How does a binder grip a surface where negative charges sit right beside greasy side chains? Our target, a DUF7684 family protein from Brevundimonas, poses that problem. Its helical D65 and D68 lie next to W69 and L72, a nearby loop carries F77, D79, L80 and Y83, and strands contribute T89 and W91. Every structure and binding effect here is a model prediction, and experiments might tell a different story.

The target is: MKVSYLHLPAGGEVPAVGPNEPFKAIVVAEQAVDQDWRAAVSRWLVSTGCLYMMAWGVECASWDDSVDWACLHARDFADLADYENLVMTTWHEQEALAEAFWFAGHCAHHPAVALNTTLIVHISSDERREELLRLYDEAQRD

We start from this nanobody, numbered sequentially along its chain: QVQLVETGGGLVQPGGSLRLSCTASGFTFSKKMMTWYRQAPGKQRELVAVIDSRGTETNYTDSVRGRFTISRDNTKNMVYLQMNSLKPEDTAVYYCNVFSSLSWGQGTQVTVSS

Computed backbone of the complex, before any changes:
């Protein structure tokens, strides 16, 4: 299992590339964001191979919905019978970030594809790579 | 386990209306995008309408836009499809679902025939 961290300030430039394989994403949202920017990030996640997105934090339900919309638009409505390429989404309200991280490591399984890479997408003004990676690791140990 | 029960189908003349209902259980309904699909004889199941978890954004396949309305009631765990100006090509079994779910209900038959 590989875990990486992306700092993405609200309204910042959306990356051009992502992980080289299908992946899980944990959107750790600490800033409110514009709807169109959220949609752009969501399209980036889907187009680069995200098959499971877990949202925690500010407007996490809106992140969940945004990724579902991105999936619908990317997959042409006429070909929705292929569940192997659908993106699973959850959102984690009123729980600690460590609980969402535990869920990501133990419960977030795609029904058709093994997901061995996790990307933490940190929507925040300040980068906190080492802190979030440590918290993720600690959450797996109980 | 996701469980979905569709009701409200029937036989109707072209130009008529029907309202489909779906009761959903086995997941946190208010947190999930809900969908209506349909499957006509000999065709693949196709997406008809979607509604986000809060009921604030919707979308439709082009062939039903302006005629069908999806809605939801998160206090009752229900999703609805109001179908107006029905055409023979709307004849199908209609299914509701949680977006990305592999579980399906029995569906409800809609037949539009003169």
């Amino acid at each position: 299992m590989k875990v990486s961290y992306l700092h993405l300030p609200a309204g910042g430039e959306v990356p051009a590339v992502g992980p080289n394989e299908p992946f899980k994403a944990i959107v750790v949202a600490e800033q409110a964001v514009d709807q169109d920017w959220r949609a752009a990030v969501s399209r980036w996640l889907v187009s680069t191979g995200c098959l499971y997105m877990m949202a925690w934090g500010v407007e996490c339900a809106s992140w969940d919905d945004s990724v579902d919309w991105a999936c619908l638009h990317a997959r042409d409505f006429a070909d929705l019978a292929d569940y192997e390429n659908l993106v699973m989404t959850t959102w984690h309200e009123q729980e600690a970030l460590a609980e969402a991280f535990w869920f990501a490591g133990h419960c977030a399984h795609h029904p058709a594809v093994a997901l061995n890479t996790t990307l933490i997408v940190h929507i925040s003004s300040d980068e906190r790579r080492e802190e979030l990676l440590r918290l993720y690791d600690e959450a797996q140990r109980d | 386990q996701v469980q979905l029960v569709e009701t409200g189908g029937g036989l109707v003349q072209p130009g008529g209306s029907l309202r489909l209902s779906c009761t959903a259980s086995g997941f946190t309904f208010s947190k999930k995008m809900m969908t209506w699909y349909r499957q006509a004889p000999g065709k693949q199941r196709e997406l008809v309408a979607v509604i986000d978890s809060r009921g604030t954004e919707t979308n439709y396949t082009d062939s039903v836009r302006g005629r069908f309305t999806i809605s939801r009631d998160n206090t009752k765990n229900m999703v609805y499809l109001q179908m107006n100006s029905l055409k023979p090509e709307d004849t199908a079994v209609y299914y509701c679902n949680v977006f990305s779910s592999l579980s399906w209900g029995q569906g409800t038959q809609v037949t539009v025939s003169s």

Its CDR1 reaches the target's strands, CDR2 sits by D65 and W69, and CDR3 runs from the helix to the loop. Each round mutates the best design so far, our baseline.

We begin with K31D, S53Y and S100D, whose predicted effect is to weaken binding. The binder's K31 and S53 hydrogen-bond to the target's W91 backbone and D65, while S100 rests on L86. The variant has no reliable pose, though adding acids near an acidic surface is a plausible liability.

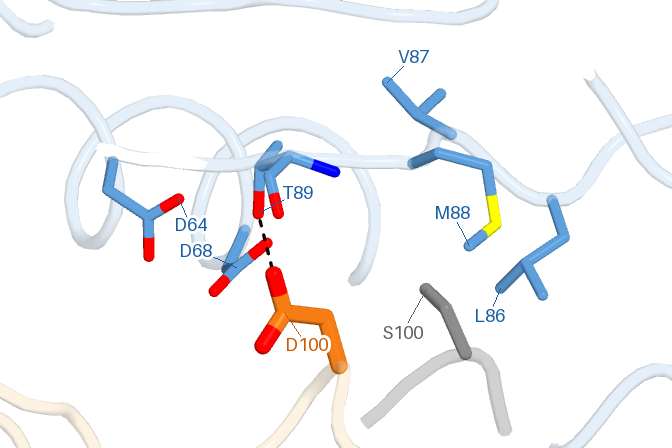
S100D near the target's D64, D68 and L86, with the old side chain gray, the new one orange and target residues blue. Throughout, dashed lines are the polar contacts of just the one model drawn; some don't hold up in repeat predictions, and the text doesn't count them.

In the F99Y variant, predicted recognition of the target is about the same. Either ring at this CDR3 position lies against the target's D68, C71 and L72, so the hydroxyl seems to add little. We keep phenylalanine.

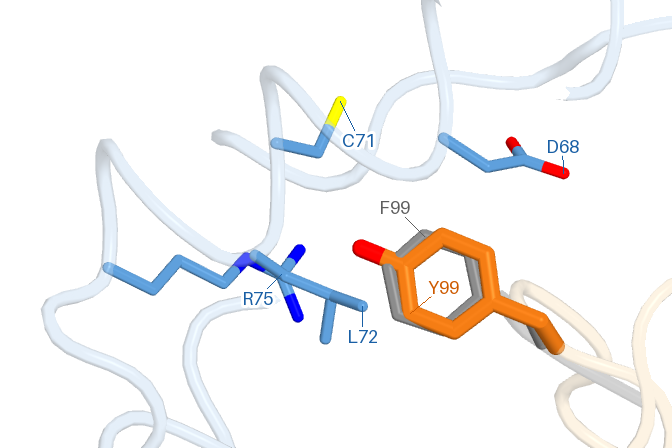
F99Y beside the target's D68, C71, L72 and R75.

Against the baseline, E57L, F99V and L102R are predicted to make a poorer binder. They remove a hydrogen-bond partner for the target's W69, shrink the side chain on L72 and put a charge where leucine meets Y83. Without a dependable pose, we cannot apportion the blame.

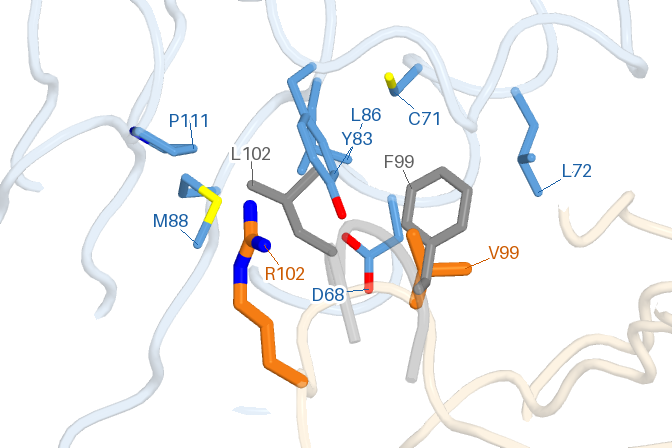
F99V and L102R with the target's C71, L72, Y83 and L86.

If the binder acquires K32R, D52S and L102N, the complex is expected to be less stable. Removing D52 should ease repulsion from the target's D65, but the residues touching T89 and Y83 change too, and no trustworthy pose emerges.

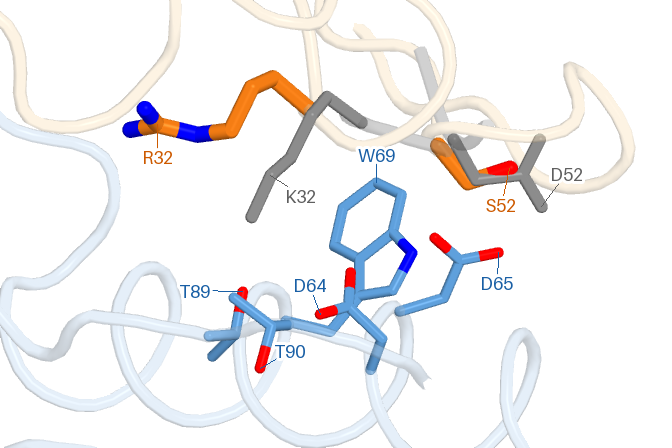
K32R and D52S near the target's D65, W69 and T89.

Computed affinity following F99L turns out much higher. Leucine keeps the target's D68 and L72 but lets go of C71, and the pose shifts. The binder's framework Y37 now hydrogen-bonds to the backbone of the target's F77 and A78 and leans on A78. Perhaps losing the ring lets the nanobody settle against that loop. This is our new baseline.

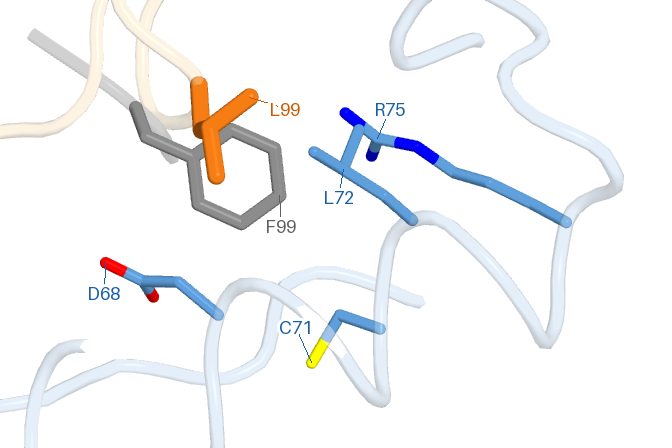
F99L beside the target's D68, C71 and L72.

What M33F does to predicted binding is weaken it. In CDR1, methionine touches the target's D68 and W69, and phenylalanine adds D65 and L72. Yet the binder's Y37 loses its new hold on the loop, which may outweigh the extra packing.

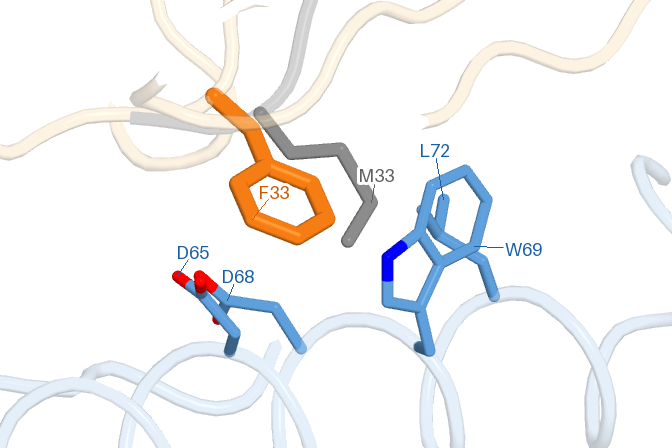
M33F against the target's D65, D68, W69 and L72.

With K31V, M33Q and L102M, modelled recognition is far poorer. The baseline residues cover the target's W91, the D68–W69 pair and the stretch from L80 to Y83. All three patches are altered at once, and no credible pose remains to show which matters most.

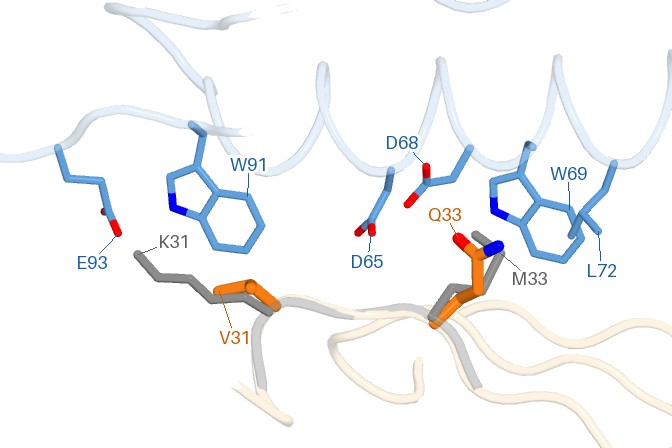
M33Q and K31V, overlaid on the earlier pose, near the target's D68, W69 and W91.

D52N is predicted to leave us with a poorer binder than the baseline. The amide replaces repulsion from the target's D65 with a hydrogen bond, and its packing moves from W69 to D65. That looks like good chemistry, so the contacts do not readily explain the loss.

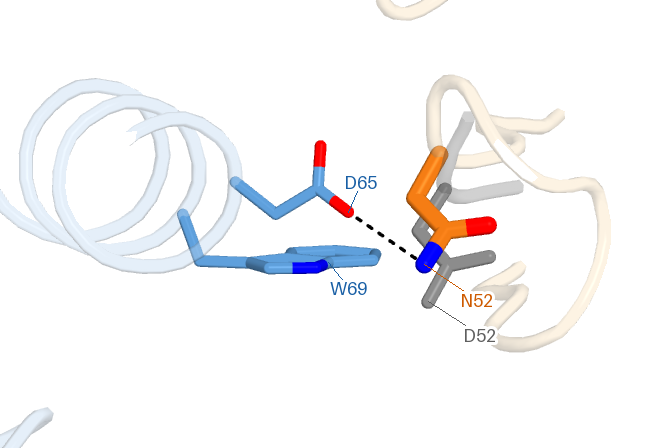
D52N beside the target's D65 and W69.

Give the binder K32R, E57L and L102A, and the computed complex is much less stable. The original residues meet the target's T89 backbone, W69 and the L80–Y83 stretch. Alanine could hardly cover what leucine does, but that is a guess, since the pose is uncertain.

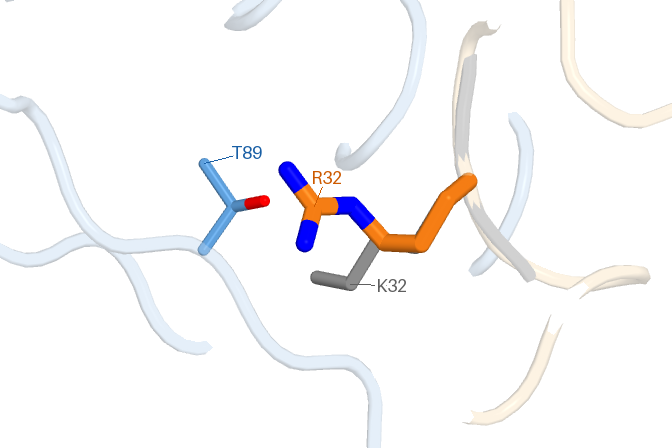
K32R, overlaid on the earlier pose, near the target's T89.

Predicted affinity after K32S, E57A and L99V comes out lower. Serine loses lysine's hydrogen bond to the target's T89, alanine still touches W69, and valine reaches L72 but no longer D68. The shorter side chains may simply fall short.

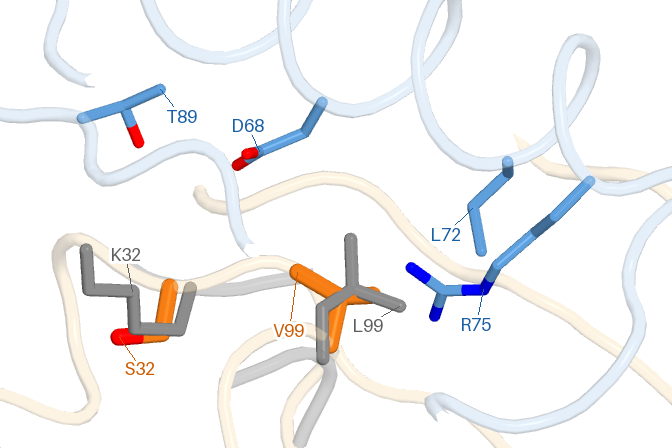
L99V and K32S with the target's D68, L72 and T89.

The modelled effect of L102I is to weaken binding greatly. Leucine lies along the target's L80, A81, D82 and Y83, whereas isoleucine only grazes M88. The pose moves, and although the binder's K32 gains a salt bridge to the target's D64, Y37 loses its loop contacts. In this setting, moving one methyl branch seems enough to unseat that side of the interface.

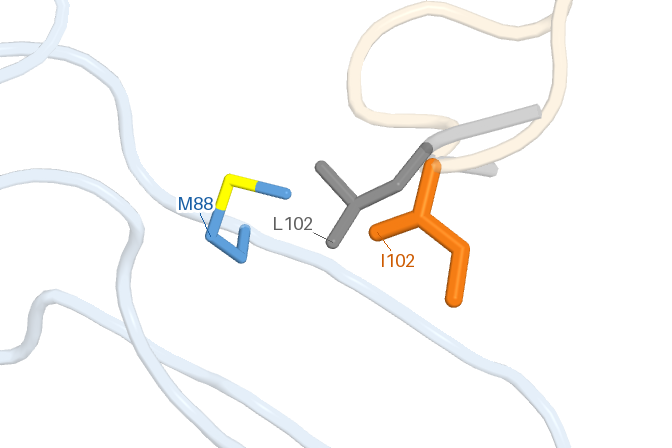
L102I near the target's M88, with the old binder overlaid on the new pose.

In the variant with K31R, M33F and D52N, predicted recognition is far better. Arginine adds a hydrogen bond to the backbone of the target's W91, phenylalanine spans D65, D68, W69 and L72, and asparagine bonds to D65. The binder's K32, S53 and R54 each lose a hydrogen bond, while its E57 gains one to W69 but comes close to the like-charged D65.

Notice that M33F and D52N each lost ground alone, and that this time Y37 keeps its hold. We have no test of K31R by itself, so the credit goes to the trio, which becomes the baseline.

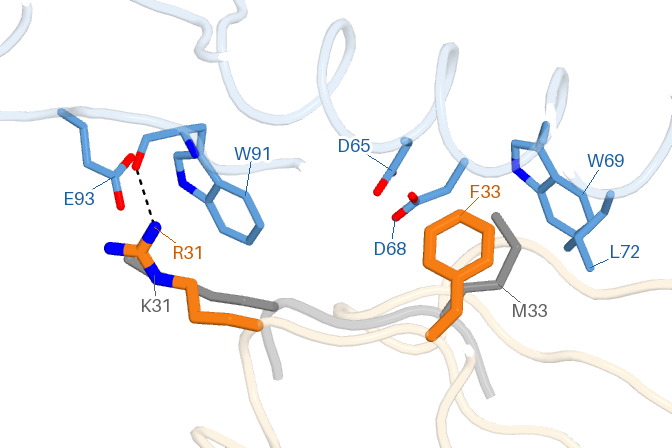
M33F and K31R with the target's D65, D68, W69, L72 and W91.

Relative to that baseline, E57D, S100Q and L102I are predicted to give a better binder. The shorter aspartate keeps the hydrogen bond to the target's W69 without crowding D65, and glutamine, like serine, rests on L86. Isoleucine gives up A81 but retains L80, D82, Y83 and a backbone hydrogen bond to Y83, so its fit evidently depends on context. Relief of repulsion may contribute, though no mutation is isolated. We carry all three forward.

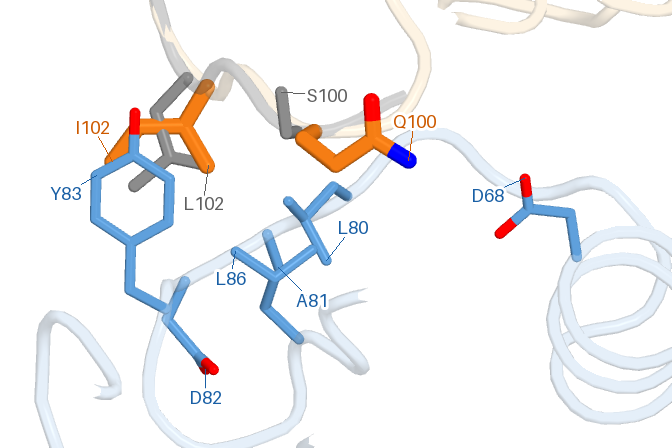
L102I and S100Q with the target's L80, D82, Y83 and L86.

Should the binder take on R31G, F33W and D57Y, we expect a far less stable complex. Glycine removes the side chain lying on the target's W91, and bulkier rings replace two partners of W69. Crowding is conceivable, but there is no convincing pose to check.

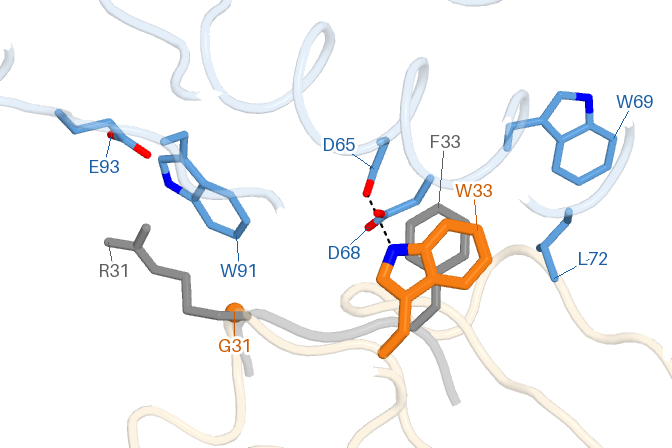
F33W and R31G near the target's D65, W69, L72 and W91.

Computed affinity with V50L is much lower. Valine in CDR2 touches only the target's W69, and leucine extends to L72 and F77. Meanwhile the binder's Y37 loses its hydrogen bond and packing with A78, suggesting that the extra bulk props the loop away.

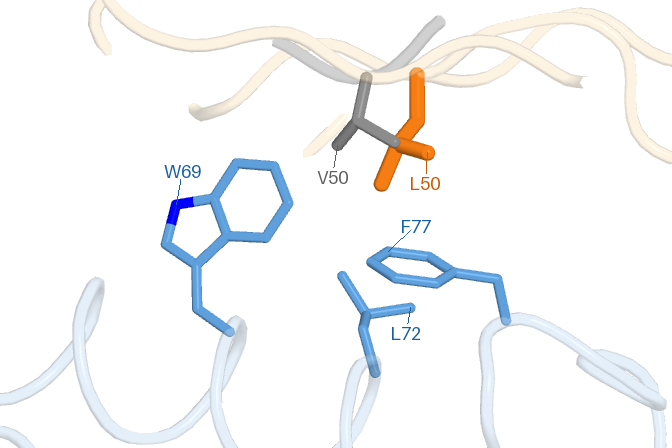
V50L beside the target's W69, L72 and F77.

The best design therefore carries K31R, M33F, D52N, E57D, F99L, S100Q and L102I. It has a confidently modelled interface and is predicted to bind far better than the start: QVQLVETGGGLVQPGGSLRLSCTASGFTFSRKFMTWYRQAPGKQRELVAVINSRGTDTNYTDSVRGRFTISRDNTKNMVYLQMNSLKPEDTAVYYCNVLQSISWGQGTQVTVSS

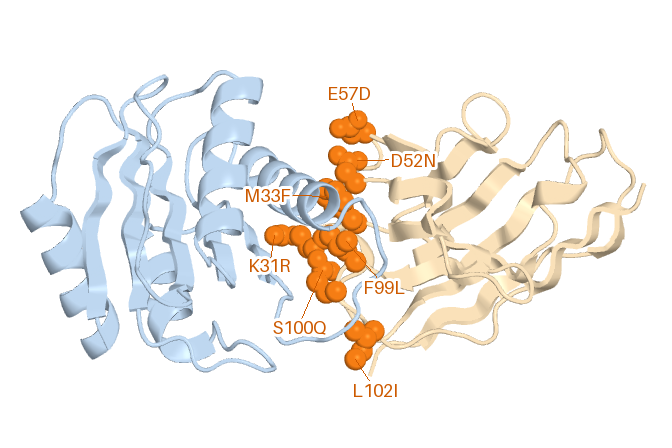
The final complex, with the target pale blue, the binder pale orange and side chains that differ from the start as orange spheres.

So what does this target want? On its helix, the predictions favor leucine at binder position 99, a compact valine at 50, and phenylalanine at 33 when accompanied by R31 and N52. The binder's R31 holds the target's W91, its neutral N52 and positive R54 meet D65, and its short D57 hydrogen-bonds to W69. Along the target's loop, they favor a branched hydrophobe at 102, with leucine or isoleucine chosen by context, and framework support: Y37 bonding to the backbone of F77, A78 and D79, L47 on F77, and R45 and W104 against D79.

The predictions argue against a ring at 99, extra bulk at 50 and, more tentatively, acids crowding the target's D65. Above all, be wary of local gains that cost the binder's Y37 its grip, and judge each side chain in the company of its neighbors.